The target is a tail assembly chaperone, or possibly one domain of it. Its binding site combines a loop, a helical face with both hydrophobic and acidic side chains, and a helix rich in methionine and lysine.

Target sequence: MADIIINGTSYPLKFGMKFLREVNKRNVVPVEGMKGVTENVGMKWMIAELMDNSVEALADAIFTANKTESPRLTLPEIDEFLDSEETDIDGVFNDVIGFLEKANATKRLVQDMKDMVAKKKAEMELEDEII

Starting sequence of the two-helix minibinder: MKQRELERLIKAAKKLERLIKRLRKKAKKFKKSINEGSSGDPRKEFRLLLRLIQLEFIYDIVEEAVYEYEKNQ

Predicted structure:
Amino acid sequence: MADIIINGTSYPLKFGMKFLREVNKRNVVPVEGMKGVTENVGMKWMIAELMDNSVEALADAIFTANKTESPRLTLPEIDEFLDSEETDIDGVFNDVIGFLEKANATKRLVQDMKDMVAKKKAEMELEDEII
Amino acid sequence: MKQRELERLIKAAKKLERLIKRLRKKAKKFKKSINEGSSGDPRKEFRLLLRLIQLEFIYDIVEEAVYEYEKNQ
Repeated sequence: MADIIINGTSYPLKFGMKFLREVNKRNVVPVEGMKGVTENVGMKWMIAELMDNSVEALADAIFTANKTESPRLTLPEIDEFLDSEETDIDGVFNDVIGFLEKANATKRLVQDMKDMVAKKKAEMELEDEII
Repeated sequence: MKQRELERLIKAAKKLERLIKRLRKKAKKFKKSINEGSSGDPRKEFRLLLRLIQLEFIYDIVEEAVYEYEKNQ
């Protein structure tokens, strides 16, 4: 059971199919002009941003995973929590990534992303040797 | 107005291609620095490679969209 503790209160997080669908409805716009083309890749993009230390992606993941649960969090509450100097932000990232690694809806995608990084690194090393 | 959308996508793909080239150069320079014994942050290499993979994936989606529009004209 995934949760986050904010000010002593446990807020459930659900990284299920509804979470996956909600994230995938978003457009990924890495450069201007791409809106409307990049539906259904939002979960891959969110995982990458989380691994790249995006606090905005962290807030979005928490908010979206809590949206179907009770008690509920608001974005201002999450923002305030993440802004606090008392918050172990690295720990929050690790917890959220860990939940995604375990959830049936997302765990294979997380592993696929890690495998792709390893493959890309090997490919770039081979390119240098072939020159 | 489909033609304007296609032109917009082609321009976006070219911007993305340039970004990908810059990131490839960054990743190669970073790897070269590590191999020469410089202190490098392995998380930075991981993040560069991750970003590159995601941009290449988006580029492939855009190129597929452009191809499908042109094929169905």

All structures and outcomes here are predictions from modelled interfaces, and none is measured. Each trial makes swaps in the best binder so far, called the reference, beginning with the starting design.

How is the favourability of binding affected by swapping lysine 15 to serine, arginine 51 to valine and isoleucine 58 to phenylalanine? It is predicted to fall sharply. In the reference, Lys15 touches the target's Val31, Arg51 forms a salt bridge with the target's Asp52, and Ile58 rests against its Pro30, Thr38 and Trp45. The variant cannot be placed reliably, so a lost charge pair and crowding by the new ring are only possible causes.

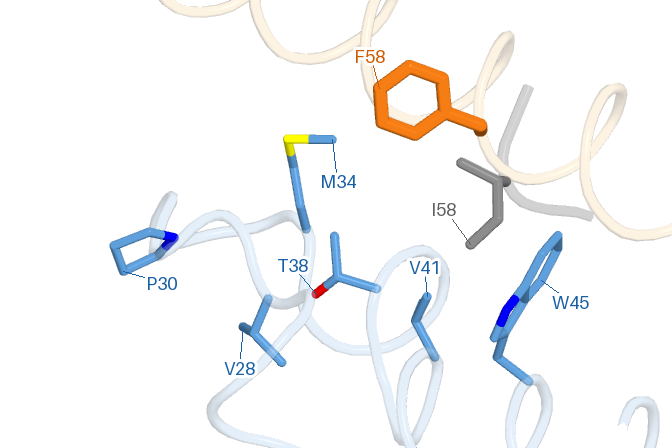
Isoleucine 58 to phenylalanine near the target's Pro30, Thr38 and Trp45, with the old side chain gray, the new one orange and target residues blue. In every panel, a dashed line is a polar contact in that particular model; a bond that most other predictions lack is treated as absent in the text.

Is swapping lysine 31 to tyrosine, glutamine 54 to lysine and isoleucine 58 to glutamine harmful or helpful to the complex? Very helpful, by prediction, and this variant becomes the reference. The binder shifts, and Tyr31 gives up a salt bridge with the target's Asp128 to lie against its Lys121, Met124 and Glu125. Lys54 keeps contact with the target's Trp45 and Ala48 and adds a salt bridge to its Glu49. Gln58 hydrogen-bonds to the backbone of the target's Val28, which isoleucine's side chain cannot do. Any of these swaps could contribute.

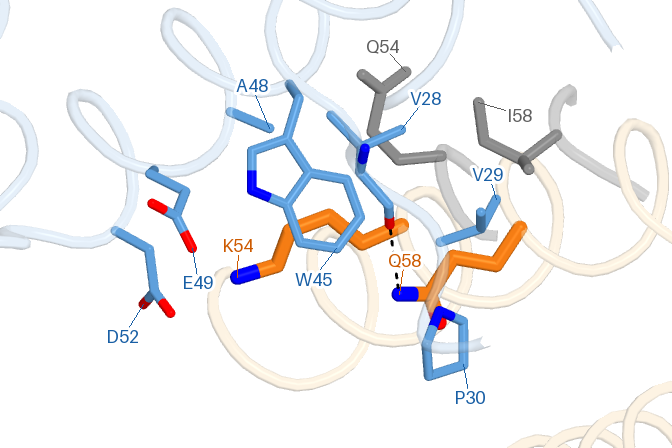
Isoleucine 58 to glutamine and glutamine 54 to lysine, with the target's Val28, Trp45 and Glu49.

Would swapping lysine 28 to leucine, glutamate 45 to glutamine and phenylalanine 46 to tyrosine leave binding unaffected? No, predicted binding drops. Leu28 touches the target's Met124 but loses the salt bridge to its Glu127, and Gln45 loses the one to its Lys121. Tyr46 meets the target's Met51 and Val117, just as phenylalanine does, so the missing charge pairs seem the likelier cause.

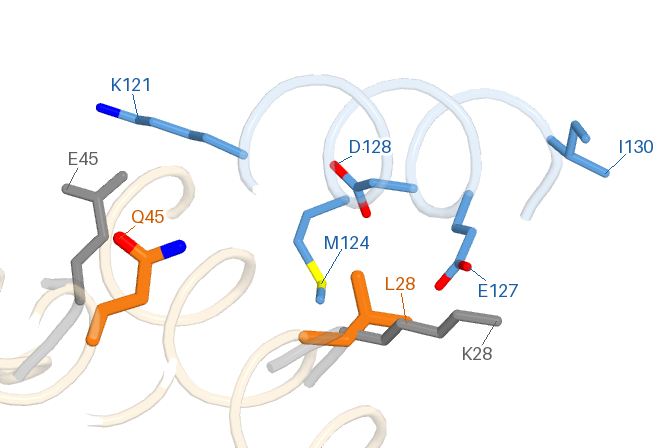
Lysine 28 to leucine and glutamate 45 to glutamine, with the target's Lys121, Met124 and Glu127.

How does a variant with phenylalanine 57 to valine and tyrosine 69 to phenylalanine bind compared with the reference? It is predicted to bind far more weakly. Phe57 reaches the target's Lys44, Met113 and Met116, whereas the short valine holds no lasting contact. The binder's Gln58 also loses its hydrogen bond. Position 69 is off the interface with either ring, which points toward position 57.

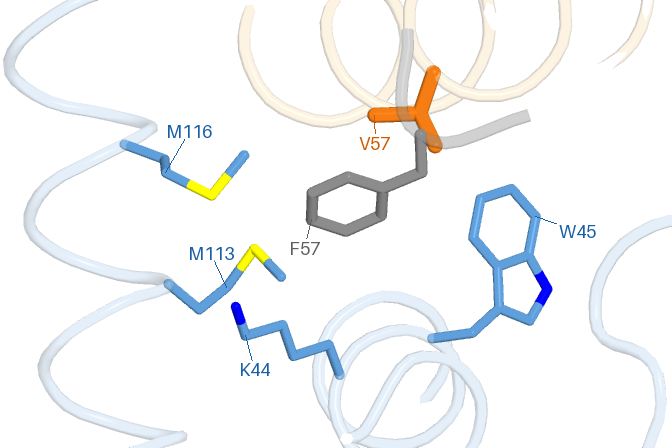
Phenylalanine 57 to valine, with the target's Lys44, Trp45, Met113 and Met116.

Is binding diminished by swapping leucine 50 to methionine and phenylalanine 57 to valine? Yes, predicted binding is greatly diminished. Met50 keeps leucine's contacts with the target's Ala48, Met51 and Asp52, but Val57 only grazes its Trp45. The repeated loss suggests that valine is too short for this spot.

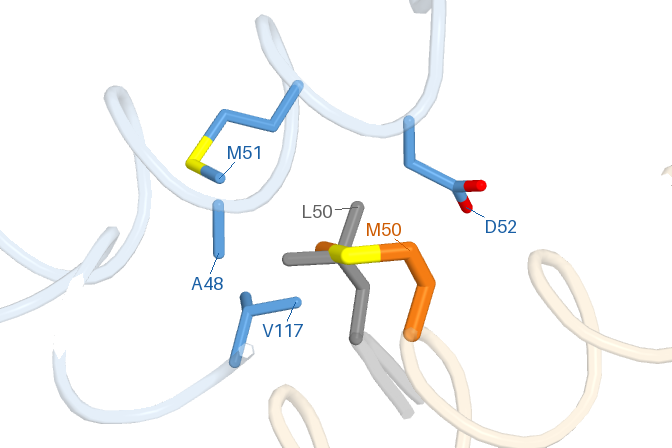
Leucine 50 to methionine, with the target's Ala48, Met51 and Asp52.

What happens to the favourability of binding on swapping arginine 24 to phenylalanine, arginine 43 to serine and glutamine 58 to leucine? It goes down steeply in the prediction. Phe24 avoids the like charge of the target's Lys120 but forfeits a salt bridge with its Glu127. Position 43 has little contact to lose. Leu58 retains the target's Trp45 but loses the loop at Val28 to Pro30, hydrogen bond included. The lost polar links plausibly outweigh new ones formed elsewhere.

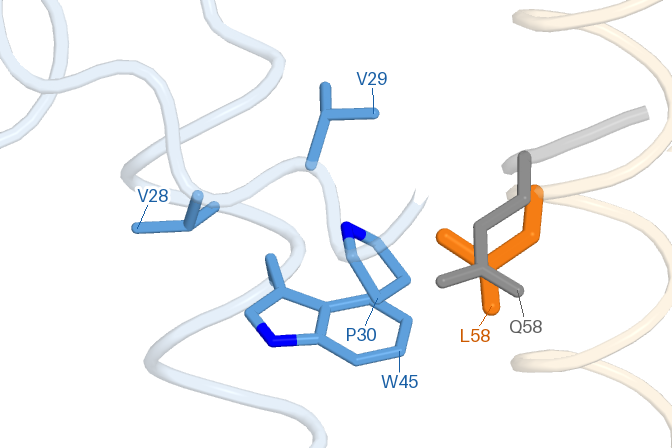
Glutamine 58 to leucine, with the target's Val28, Val29, Pro30 and Trp45.

Does swapping lysine 32 to tyrosine and isoleucine 61 to valine help or harm the complex? It is predicted to harm it. Position 32 has no stable partner before or after. Val61, a carbon smaller than isoleucine, still meets the target's Val29 and Val41 but no longer its Met34, so looser packing may be responsible.

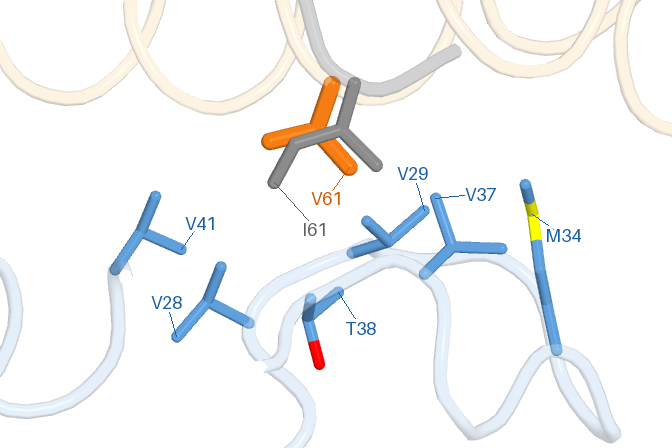
Isoleucine 61 to valine, with the target's Val29, Met34 and Val41.

Is it true that swapping glutamate 45 to tyrosine, arginine 47 to leucine and isoleucine 53 to phenylalanine leaves binding unaffected? No, it is expected to drop severely. No dependable model of the complex emerges. In the reference, Glu45 pairs with the target's Lys121, Arg47 only brushes its Asp52, and Ile53 fits against its Met116, Val117 and Lys120. The charge pair is necessarily lost, and a ring at 53 may be too bulky.

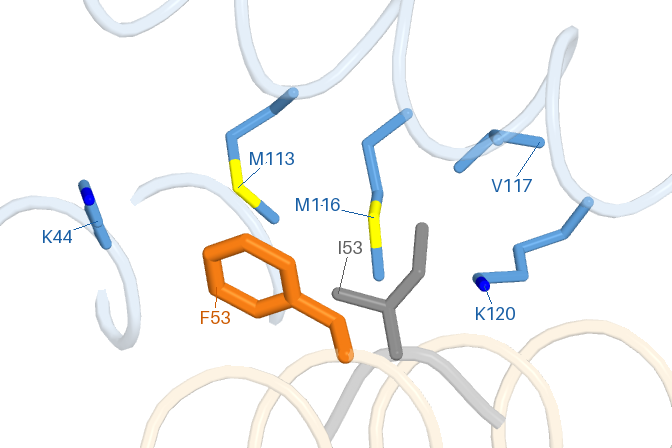
Isoleucine 53 to phenylalanine, with the target's Met116, Val117 and Lys120.

How does a variant with glutamate 45 to isoleucine, lysine 54 to arginine and phenylalanine 57 to tyrosine compare with the reference? Its predicted binding is much weaker, and its placement is uncertain. Isoleucine cannot form a salt bridge with the target's Lys121. Arginine keeps the charge that pairs with the target's Glu49 but changes its shape, and tyrosine adds a hydroxyl to a ring that lies near the target's methionines. These effects cannot be separated.

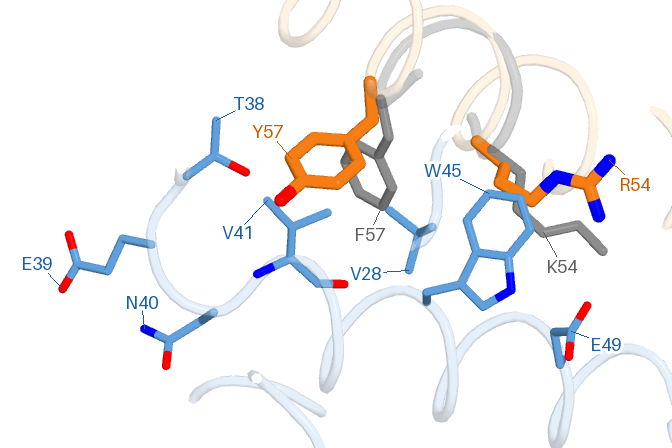
Lysine 54 to arginine and phenylalanine 57 to tyrosine, with the variant laid onto the earlier design's pose near the target's Val41, Trp45 and Glu49.

Is binding diminished in a variant with lysine 54 to leucine and phenylalanine 57 to asparagine? Yes, heavily, according to the prediction. Leu54 keeps the target's Trp45 but loses its Ala48 and the salt bridge to its Glu49. Small, polar Asn57 leaves the target's Lys44, Met113 and Met116 and merely skims its Glu39. The binder moves, perhaps because both anchors are gone.

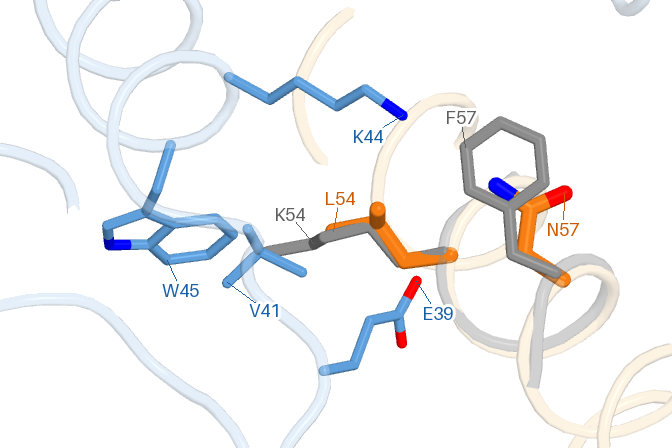
Lysine 54 to leucine and phenylalanine 57 to asparagine, with the old binder laid onto the new pose near the target's Glu39, Lys44 and Trp45.

How does the favourability of binding respond to swapping alanine 12 to valine, lysine 32 to glutamate and leucine 49 to lysine? It is computed to fall a long way. Val12 makes fuller contact with the target's Val31, and position 32 stays unengaged. Lys49 keeps leucine's neighbours, the target's Val117, Lys120 and Lys121, and adds its Met124. Setting a positive charge beside those lysines is probably costly despite the added contact.

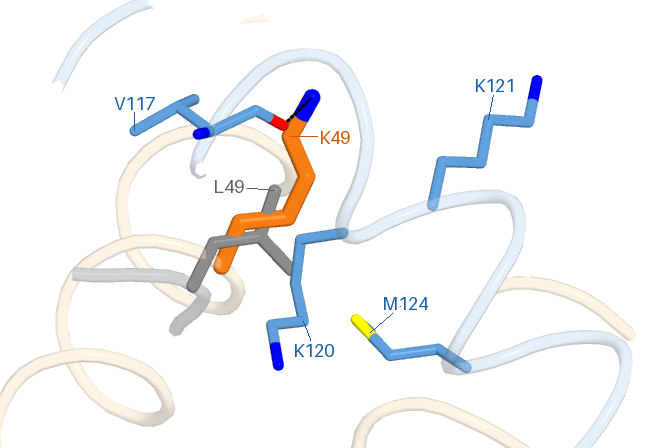
Leucine 49 to lysine, with the target's Val117, Lys120, Lys121 and Met124.

Is swapping lysine 25 to leucine, glutamate 45 to tryptophan and phenylalanine 57 to tyrosine harmful or helpful? It is predicted to be very harmful, and no trustworthy arrangement of the complex is found. Lys25 has no regular partner to lose, while Trp45 in the binder cannot supply the salt bridge to the target's Lys121. Tyr57 may also suit its methionine neighbours poorly, but both variants carrying it lack Glu45, so its own effect is unknown.

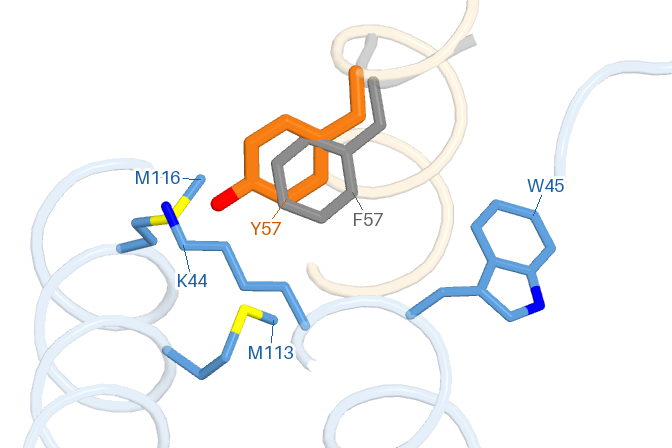
Phenylalanine 57 to tyrosine, with the variant laid onto the earlier design's pose near the target's Lys44, Trp45, Met113 and Met116.

Would binding be unaffected by swapping leucine 50 to isoleucine and phenylalanine 57 to methionine? No, predicted binding rises, and this variant becomes the reference, keeping Tyr31, Lys54 and Gln58. Ile50 retains the target's Ala48, Met51 and Asp52 and adds its Met113. Met57 keeps the target's Lys44 and Met113 and trades its Met116 for Trp45. A long, flexible, nonpolar chain may fit here better than a ring, though neither swap is tested alone.

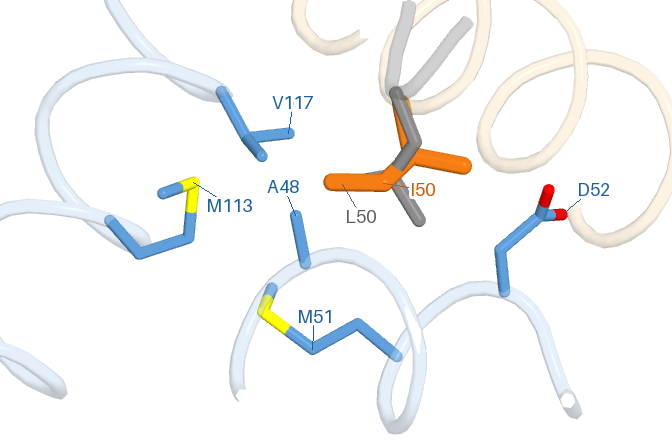
Leucine 50 to isoleucine, with the target's Ala48, Met51, Asp52 and Met113.

How does a variant with alanine 12 to threonine, lysine 32 to arginine and leucine 49 to phenylalanine bind relative to the reference? More weakly, the prediction says. Thr12 gains a hydrogen bond to the backbone of the target's Glu32, and Arg32 finds no steady partner. Phe49 keeps leucine's contacts and reaches the target's Met124, while the binder's Tyr31 and Leu52 lose that methionine. The ring may be displacing its neighbours.

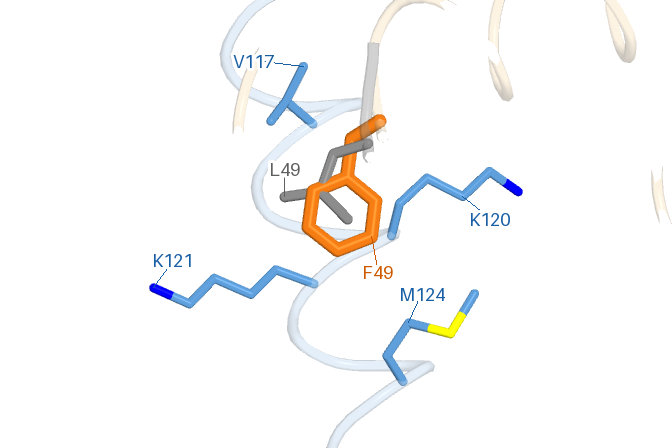
Leucine 49 to phenylalanine, with the target's Val117, Lys120, Lys121 and Met124.

Is binding diminished by swapping arginine 51 to phenylalanine, glutamate 56 to tyrosine and isoleucine 61 to valine? Yes, it is modelled as diminished. Phe51 loses the salt bridge to the target's Asp52, and Tyr56 touches its Lys120 without pairing charges as glutamate does. Val61 exchanges the target's Val28 and Val41 for its Val31 and Met34. The lost salt bridges are a plausible cause, although Val61 also appears in an earlier loss.

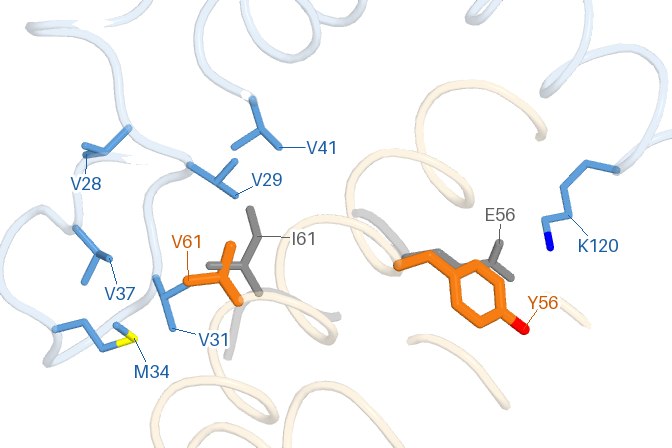
Isoleucine 61 to valine and glutamate 56 to tyrosine, with the target's Val29, Met34, Val41 and Lys120.

How is the favourability of binding affected by swapping leucine 49 to phenylalanine and glutamine 73 to methionine? Its predicted value goes down sharply. Phe49 again reaches the target's Met124, which the binder's Ala27 and Leu52 now lose. Position 73 stays clear of the target. Crowding at 49 fits both phenylalanine trials, but the contacts do not explain why this loss is larger.

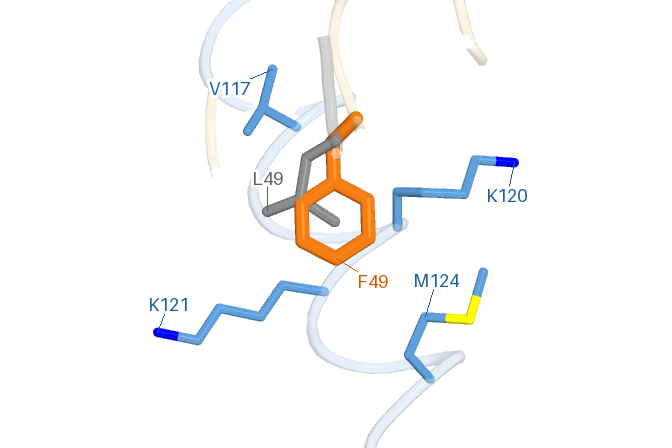
Leucine 49 to phenylalanine, with the target's Val117, Lys120, Lys121 and Met124.

Is swapping alanine 27 to isoleucine and alanine 65 to arginine harmful or helpful? Neither, as the predicted effect is roughly neutral, and the reference stays. Ile27 touches the target's Met124 and Arg65 its Met34, just as the alanines do. These positions seem to have room for larger side chains without an evident reward.

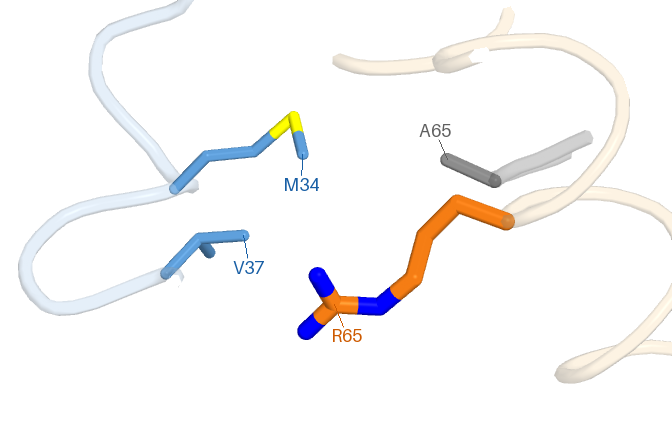
Alanine 65 to arginine, with the target's Met34 and Val37.

The best design overall comes from the thirteenth trial and carries Tyr31, Ile50, Lys54, Met57 and Gln58. Its modelled interface is confident, and it is predicted to bind far better than the starting design.

Final sequence: MKQRELERLIKAAKKLERLIKRLRKKAKKFYKSINEGSSGDPRKEFRLLIRLIKLEMQYDIVEEAVYEYEKNQ

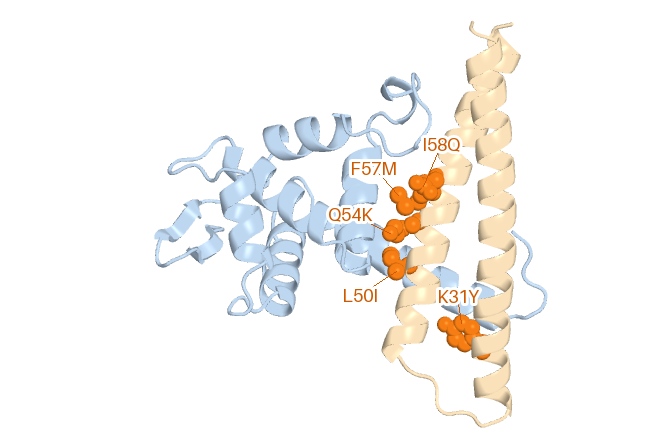
The whole final complex, with the target pale blue, the binder pale orange and side chains that differ from the start as orange spheres.

For this target, the predictions favor a hydrophobic core on the binder's second helix. Phe46, Leu49, Ile50 and Ile53 cover the target's Met51, Met113, Met116 and Val117. Position 57 appears to need a long nonpolar side chain, such as methionine, reaching the target's Trp45 and Met113, while Ile61 meets the target's Val28, Val29 and Val41.

Around that core, the predictions favor matched charges: Arg51 and Lys54 against the target's Asp52 and Glu49, and Glu45 and Glu56 against its Lys121 and Lys120. The favored design also has Gln58 hydrogen-bonded to the backbone of the target's Val28, and Tyr31 lying on its Met124 and Glu125.

Because the swaps come in groups, each preference is an inference. The predictions argue against removing those salt bridges, putting valine or asparagine at 57, placing lysine or phenylalanine at 49, replacing Gln58 with leucine, or shortening Ile61.